Side-chain swaps in an antibody designed against Hfq

The target was the RNA-binding protein Hfq: MAERSQNLQDLFLNSVRKQKISLTIFLINGVKLTGIVTSFDNFCVLLRRDGHSQLVYKHAISTIMPSQPVQMFEGEEA

The starting binder was this antibody Fv: VH: QITLKESGPTLVKPTQTLTLTCTVSGFSVTSYGVHWIRQPPGKALEWLGVIYPSNDLAYNAAFMSRLTITKDNSKNQVVLTMNNMDPVDTATYYCAREEHDYFGKDYWGQGTLVTVSS VL: DIQMTQSPSSLSASVGDRVTITCKASQDISNYLAWYQQKPGKAPKLLIYDASLRQTGVPDRFSGSGYGTDFTFTISSLQPEDIATYFCQQIFNVRTTFGQGTKLEIK

The predicted pose of the binder on its target:
Amino acid sequence: MAERSQNLQDLFLNSVRKQKISLTIFLINGVKLTGIVTSFDNFCVLLRRDGHSQLVYKHAISTIMPSQPVQMFEGEEA
Amino acid sequence: QITLKESGPTLVKPTQTLTLTCTVSGFSVTSYGVHWIRQPPGKALEWLGVIYPSNDLAYNAAFMSRLTITKDNSKNQVVLTMNNMDPVDTATYYCAREEHDYFGKDYWGQGTLVTVSS
Amino acid sequence: DIQMTQSPSSLSASVGDRVTITCKASQDISNYLAWYQQKPGKAPKLLIYDASLRQTGVPDRFSGSGYGTDFTFTISSLQPEDIATYFCQQIFNVRTTFGQGTKLEIK
């Protein structure tokens, strides 16, 4: 079986977290949030804005729109 | 300079279709969401819809059956089409830019008054 | 959709007075609220974003506060050029909504 070295979702989330890029997160219920990703795991993204943190469940996310171009970082096997 | 300008007819007959074009300068419609908002004379602002760089769209539920928003990235334009115009649709129509970090409408066009009458 | 109830609908005050306008959301919108000023015959101008932060170039006499459902906009010392209609806007939902507006007049 072919193996993937890195999950596209994790690559994207790590890239925006490391670069501290502000995001717009569109939720499936029509809510939009803005902030910086401070951490994430398999189920959640922790979003910070103006000293407030929100735990956002990944299954509730429709689209993530970064405020600026994102340089994608590759996995560790470089 | 960041600018938005609404253009199109100022007089429309009942039942006709209104088409307005928002031409923007100083930023790209591929980078910022653009809203359409109207204001009947002497009344409150009424949000109509938005198109985002991602091509995500949203419309005011009261208008969604007769409202279409499209964009032309190469011309840096956003187009509002509203079918079956009625005298109650007489209003000043604005386009406005949404800023990424706080979603405020930080730049607005000057607006265009559209009168719907026989 | 989220309803924004703004009060009062009109207000008359003297130069130098403190003016307070309120906006109530039908559900929790965190701090996703903006305030606009609209002078007669002109497009709205953004004054306050994030419920409490001033847009660049907005005088210090304009301020906002609130979180959740209840929001307040204040002009600390009314000036003649502040005659306008003021609107709040919830920006929490993609289907954004405006308050009804508050028409401010000078006595």

The site lay mostly on Hfq's strands, taking in Thr24, Phe26, the stretch from Gly30 to Thr34, Arg49, Thr63 and Met65, along with Ser22, Asp50 and Ser67 in loops. It mixed hydrophobic side chains with small polar ones and the positive charges of Lys32 and Arg49. Antibody residues are marked VH or VL and numbered sequentially along each chain. All structures and binding effects described here were predictions from computer-modelled complexes, and none was measured.

The first design swapped VH Phe103 to Asp in CDR-H3 and scored far below the start. The phenylalanine ring had rested against Hfq's Thr24, Lys32, Leu33 and Thr34, and with aspartate the complex could not be modelled reliably. An acid near a lysine may look attractive, but a short, charged side chain probably could not replace that broad nonpolar surface. The start remained the working design.

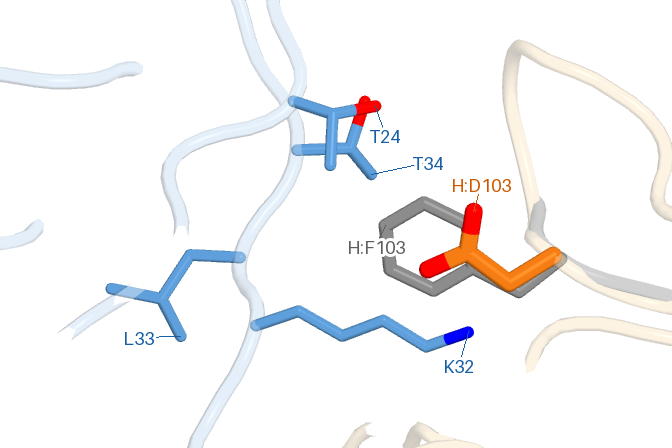
VH Phe103 to Asp is laid onto the earlier pose, with the old side chain gray, the new one orange, and Hfq's Thr24, Lys32, Leu33 and Thr34 blue. These views use one predicted model apiece and draw its polar contacts as dashes; only those that persist from model to model count as bonds in the text.

Swapping VL Asn93 to Gly in CDR-L3 scored above the start and became the working design. Asparagine had only brushed Hfq's Asn29 through Lys32, and glycine stayed in similarly light contact with Gly30 through Lys32. Next door, however, VL Val94 gained packing against Hfq's Gly30 and Val31. Removing the side chain may have let the loop settle more closely along the strand.

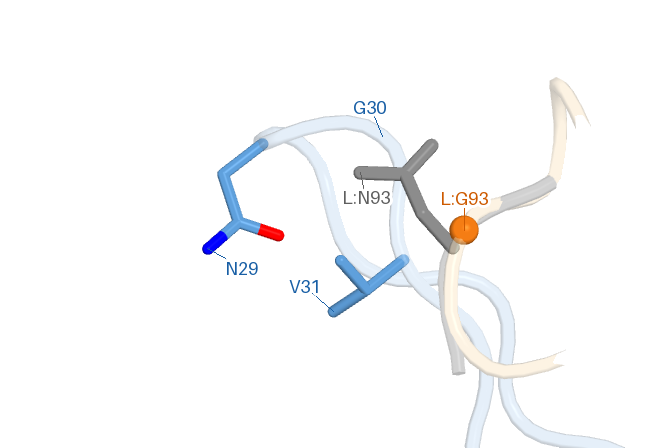
VL Asn93 to Gly is shown beside Hfq's Asn29, Gly30 and Val31.

VH Ser54 to Gly, in CDR-H2, scored about level with the working design and was not kept. Serine had grazed Hfq's Phe26, Thr63 and Met65, whereas glycine made no consistent contact. Elsewhere, VL Phe92 picked up packing with Hfq's Leu33. The serine hydroxyl seemed to contribute little.

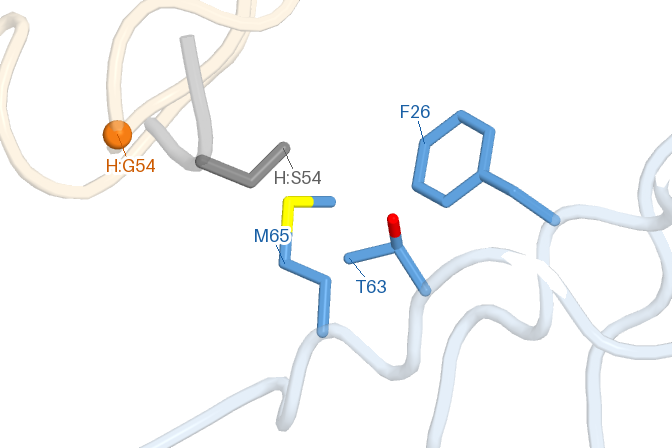
VH Ser54 to Gly appears with Hfq's Phe26, Thr63 and Met65.

In the same loop, VH Tyr52 to Trp scored far below the working design. Tyrosine had lain against Hfq's Phe26 and Met65 while hydrogen bonding to Lys32. Tryptophan packed against all of these but lost the hydrogen bond, and the bond from the VH His100 backbone to Hfq's Thr34 disappeared too. The larger ring lacks tyrosine's hydroxyl and may also have disturbed the surrounding fit. Tyrosine stayed.

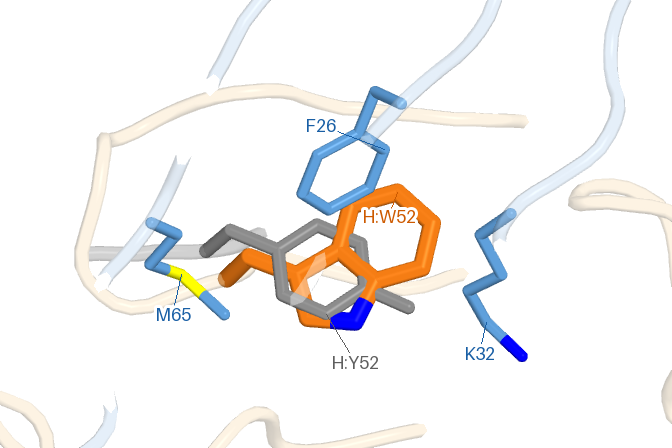
VH Tyr52 to Trp is drawn with Hfq's Phe26, Lys32 and Met65.

With VL Asn31 to Gln in CDR-L1, the next design scored far below the working one and was dropped. Asparagine had hydrogen bonded to Hfq's Arg49, while glutamine merely skimmed Arg49 and His52. Both side chains end in an amide, so the likely problem was geometry: an extra methylene can carry that group past the spot where it bonds well.

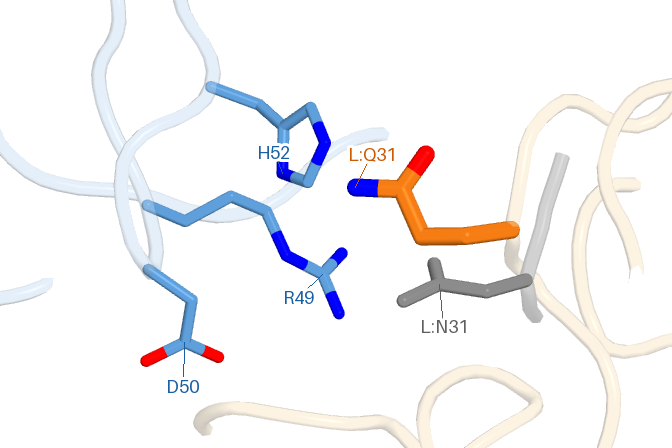
VL Asn31 to Gln is shown near Hfq's Arg49, Asp50 and His52.

VH Glu98 to Asp, in CDR-H3, also scored far below the working design. Glutamate had formed a salt bridge with Hfq's Lys32, and the aspartate variant gave no trustworthy binding arrangement. Since the charge was unchanged, the shorter side chain probably fell short of the lysine. Glutamate was retained.

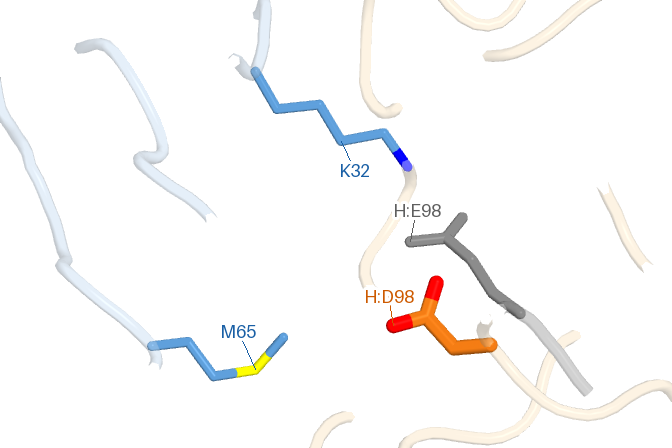
VH Glu98 to Asp is overlaid on the earlier pose with Hfq's Lys32 and Met65.

Changing VL Val94 to Leu in CDR-L3 left the score about even, so valine stayed. Leucine kept the packing with Hfq's Phe26 and Lys32 and the backbone-to-backbone hydrogen bond with Gly30, but no longer packed against Gly30 or Val31. Meanwhile VH Asp56 gained contact with Hfq's Phe26, and VL Phe92 with its Leu33. These shifts may have offset one another.

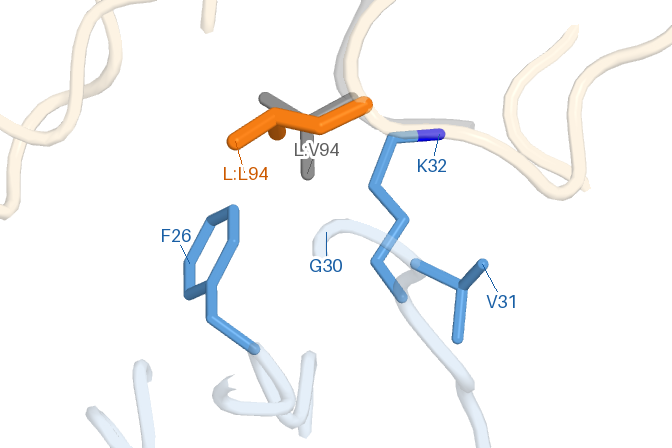
VL Val94 to Leu appears among Hfq's Phe26, Gly30, Val31 and Lys32.

The design carrying VH Asp56 to Gln in CDR-H2 scored above the working design and replaced it. Aspartate had offered a hydrogen bond to Hfq's Thr63. Glutamine preserved that bond and added packing against both Thr63 and Phe26. A longer, neutral side chain plausibly suited the neighbourhood of an aromatic ring, since an amide is less costly to shield from water than a carboxylate.

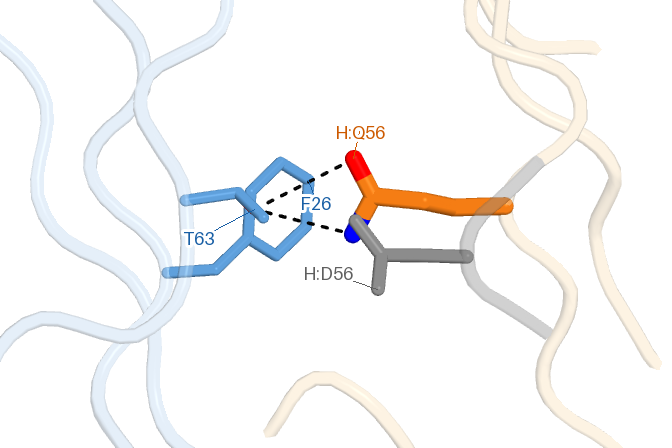
VH Asp56 to Gln is shown with Hfq's Phe26 and Thr63.

VH Tyr52 to Asn scored far below this new working design and was discarded. No dependable model of the complex emerged. Asparagine can form hydrogen bonds, but it probably lacked both the reach to meet Hfq's Lys32 and the surface to cover Phe26 and Met65. Taken with the tryptophan result, this suggested that the position needed ring and hydroxyl together.

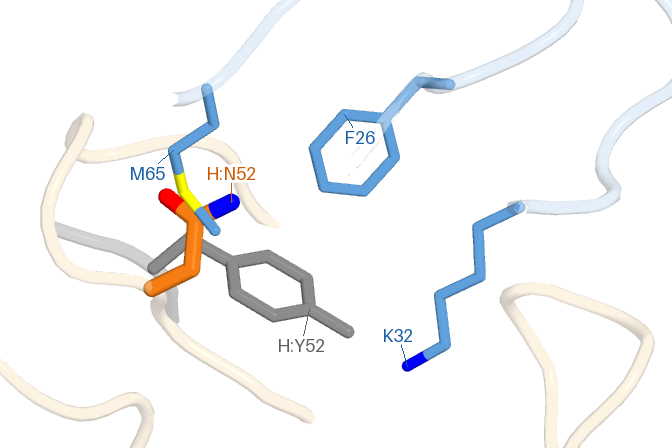
VH Tyr52 to Asn is placed on the earlier pose beside Hfq's Phe26, Lys32 and Met65.

Back in CDR-L3, VL Arg95 to Tyr scored below the working design, and arginine stayed. Arginine had made no lasting contact with Hfq, and tyrosine only grazed the target's Gly30. The contacts did not explain the drop.

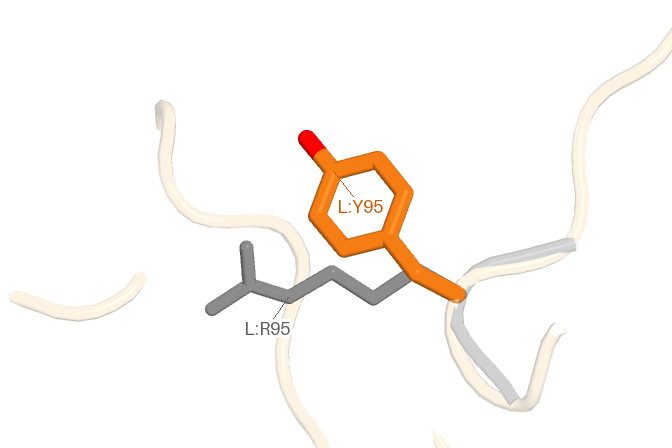
VL Arg95 to Tyr is shown with no Hfq residue close enough to draw.

Swapping VL Tyr32 to Leu in CDR-L1 put the score far below that of the working design. Tyrosine had packed against Hfq's Leu33 and Arg49 and hydrogen bonded to the Thr34 backbone, while leucine managed only a glancing touch on Arg49. VL Asn31 also lost its bond to that arginine, and VH Phe103 and VL Val94 lost packing with Hfq's Leu33 and Val31, respectively. VH Tyr102 gained contact with the arginine, but VH Lys105 came near the similarly charged Lys32 of Hfq. The tyrosine, which was kept, seemed to support the fit well beyond its own contacts.

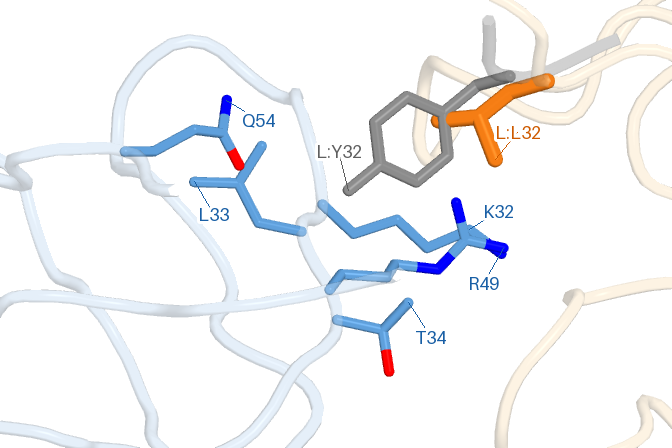
VL Tyr32 to Leu is drawn with Hfq's Lys32, Leu33, Thr34, Arg49 and Gln54.

VL Phe92 to Tyr, in CDR-L3, scored on a par with the working design and was not adopted. Either ring lay against Hfq's Val31 and Leu33, and the main-chain hydrogen bond with Lys32 persisted, although VH Lys105 drew near that lysine. The added hydroxyl found no evident partner.

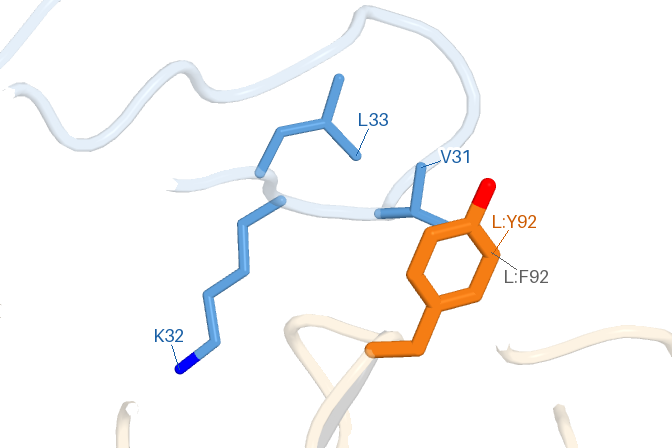
VL Phe92 to Tyr appears beside Hfq's Val31, Lys32 and Leu33.

VH Phe103 to Asp was then tried with VL Gly93 and VH Gln56 in place, and it scored far below the working design. Removing the ring that covered Hfq's Thr24 and Lys32 through Thr34 again left the antibody without a reliable placement. The swaps in other loops had apparently made phenylalanine no less necessary, and it stayed.

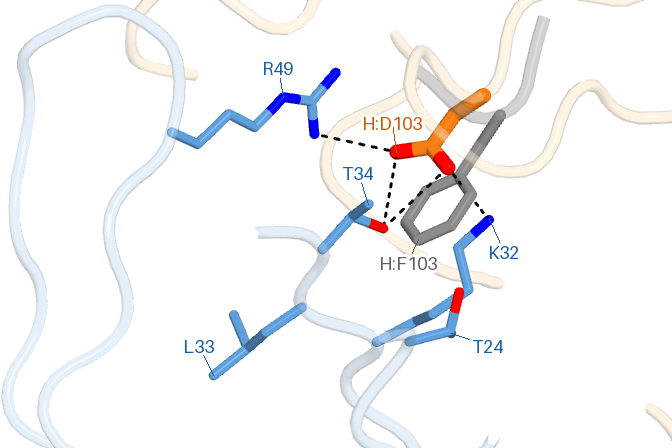
VH Phe103 to Asp is shown with Hfq's Thr24, Lys32, Leu33, Thr34 and Arg49.

Changing VL Ile91 to Val in CDR-L3 scored above the working design and was carried forward. Valine is one carbon smaller, and both residues made only faint contact with Hfq's Lys32. The loop may have fitted better within the antibody, but the target contacts showed no reason for the gain.

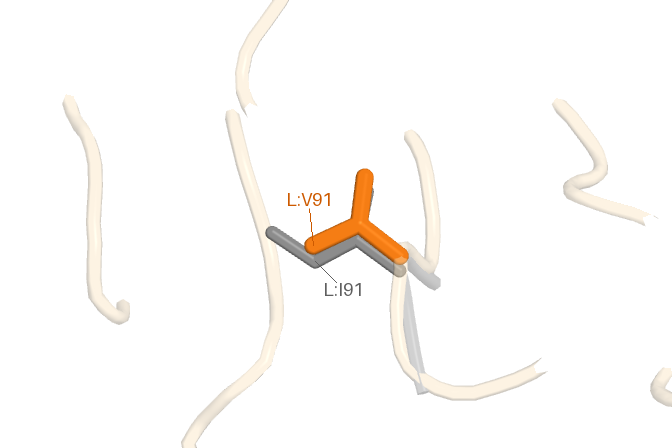
VL Ile91 to Val appears without Hfq residues, none being near enough to draw.

On this background, VL Phe92 to Tyr again scored about level, and phenylalanine remained. Tyrosine held on to Hfq's Val31 and the backbone bond with Lys32 but lost the packing with Leu33, and VH Lys105 once more approached the target's lysine. These differences had little net effect.

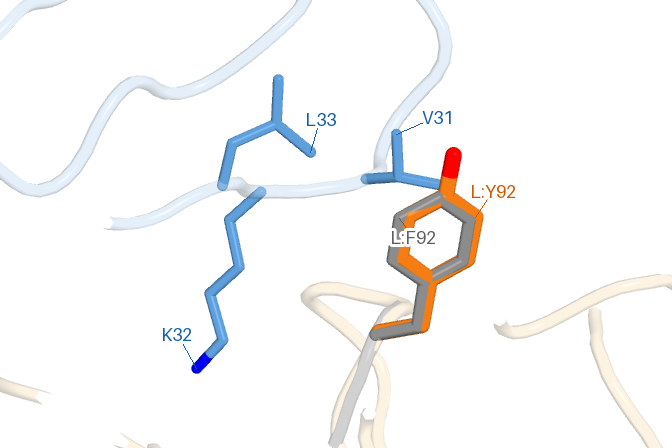
VL Phe92 to Tyr is drawn alongside Hfq's Val31, Lys32 and Leu33.

VH Pro53 to Ile, in CDR-H2, roughly matched the working design and was left out. Isoleucine leaned on Hfq's Met65 just as proline had, suggesting that this nonpolar contact did not depend on proline's rigid ring.

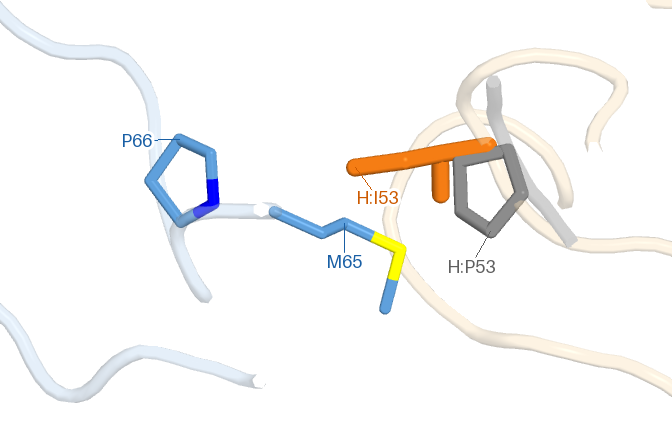
VH Pro53 to Ile is shown near Hfq's Met65 and Pro66.

At the same position, VH Pro53 to Tyr also scored about even, so proline stayed. Tyrosine kept the contact with Hfq's Met65, extended onto Pro66 and hydrogen bonded to that residue's backbone. The new interactions may only have repaid the cost of displacing water and loosening the loop.

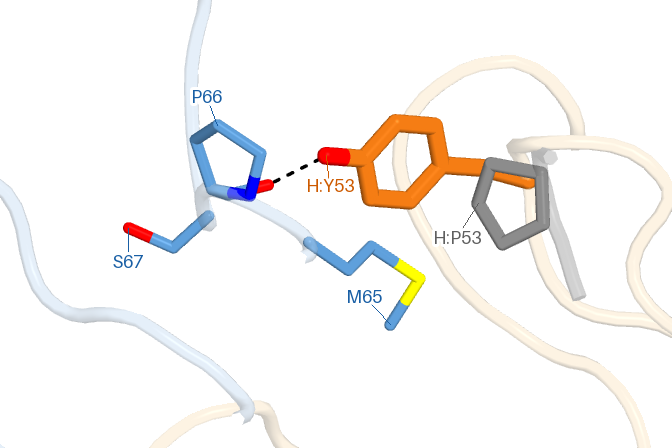
VH Pro53 to Tyr appears with Hfq's Met65, Pro66 and Ser67.

VL Gly93 to Ala scored about the same as the working design, which kept its glycine. Both residues lightly touched Hfq's Gly30, Val31 and Lys32, though with alanine VL Val94 lost its packing against the target's Val31. That contact alone was therefore unlikely to explain glycine's advantage over asparagine. Small size fitted the results better.

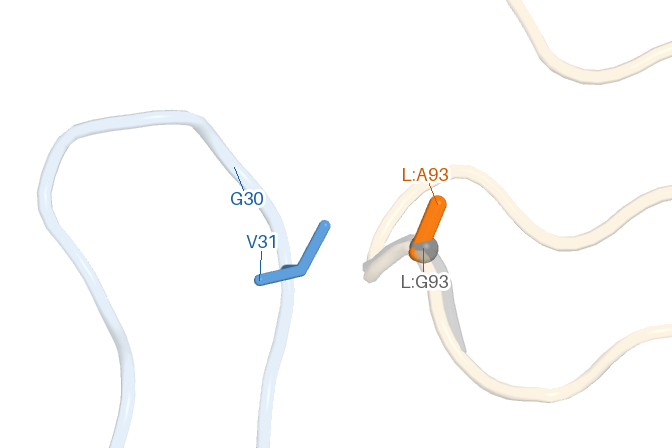
VL Gly93 to Ala is shown beside Hfq's Gly30 and Val31.

The best design combined VL Asn93 to Gly, VH Asp56 to Gln and VL Ile91 to Val. It scored far above the start, and its interface was predicted with confidence.

Its sequence was: VH: QITLKESGPTLVKPTQTLTLTCTVSGFSVTSYGVHWIRQPPGKALEWLGVIYPSNQLAYNAAFMSRLTITKDNSKNQVVLTMNNMDPVDTATYYCAREEHDYFGKDYWGQGTLVTVSS VL: DIQMTQSPSSLSASVGDRVTITCKASQDISNYLAWYQQKPGKAPKLLIYDASLRQTGVPDRFSGSGYGTDFTFTISSLQPEDIATYFCQQVFGVRTTFGQGTKLEIK

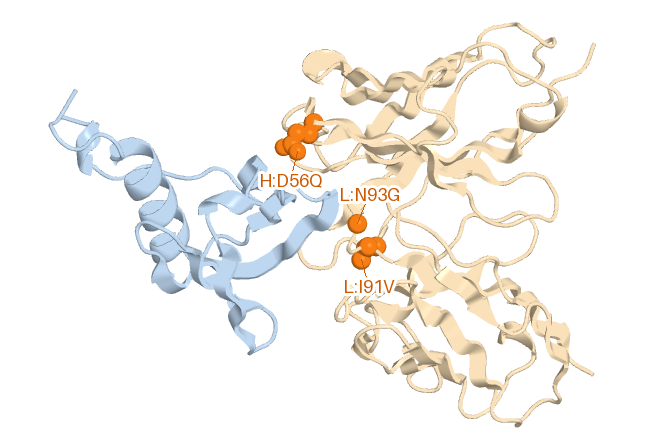
The whole final complex shows Hfq in pale blue and the antibody in pale orange, with side chains that differ from the start as orange spheres.

The predictions favored a binder built around Hfq's Lys32 and the strand that holds it. That lysine was met by a salt bridge from VH Glu98, a hydrogen bond from VH Tyr52 and the ring of VH Phe103. These positions appeared to need, respectively, a long acid, an aromatic ring with a hydroxyl and a broad hydrophobic face. Around Hfq's Arg49, the preference was for the short amide of VL Asn31 and the ring and hydroxyl of VL Tyr32. VL Asp50 added a salt bridge there, though it also sat near Hfq's own Asp50 and was never varied.

Around this core, the models favored a small residue at VL 93, valine over isoleucine at VL 91, and neutral glutamine over aspartate at VH 56, beside Hfq's Phe26. VL 92 and VL 94 bonded to the strand through their backbones and tolerated similar side chains, aromatic at the former and branched aliphatic at the latter. VH 53 and VH 54 were also forgiving.

The swaps to avoid were those that changed the reach of VH Glu98 or VL Asn31, or replaced the core aromatic residues, along with tyrosine at VL 95. Where a polar group already met Hfq's Lys32 or Arg49, even one methylene more or less could sharply weaken predicted binding.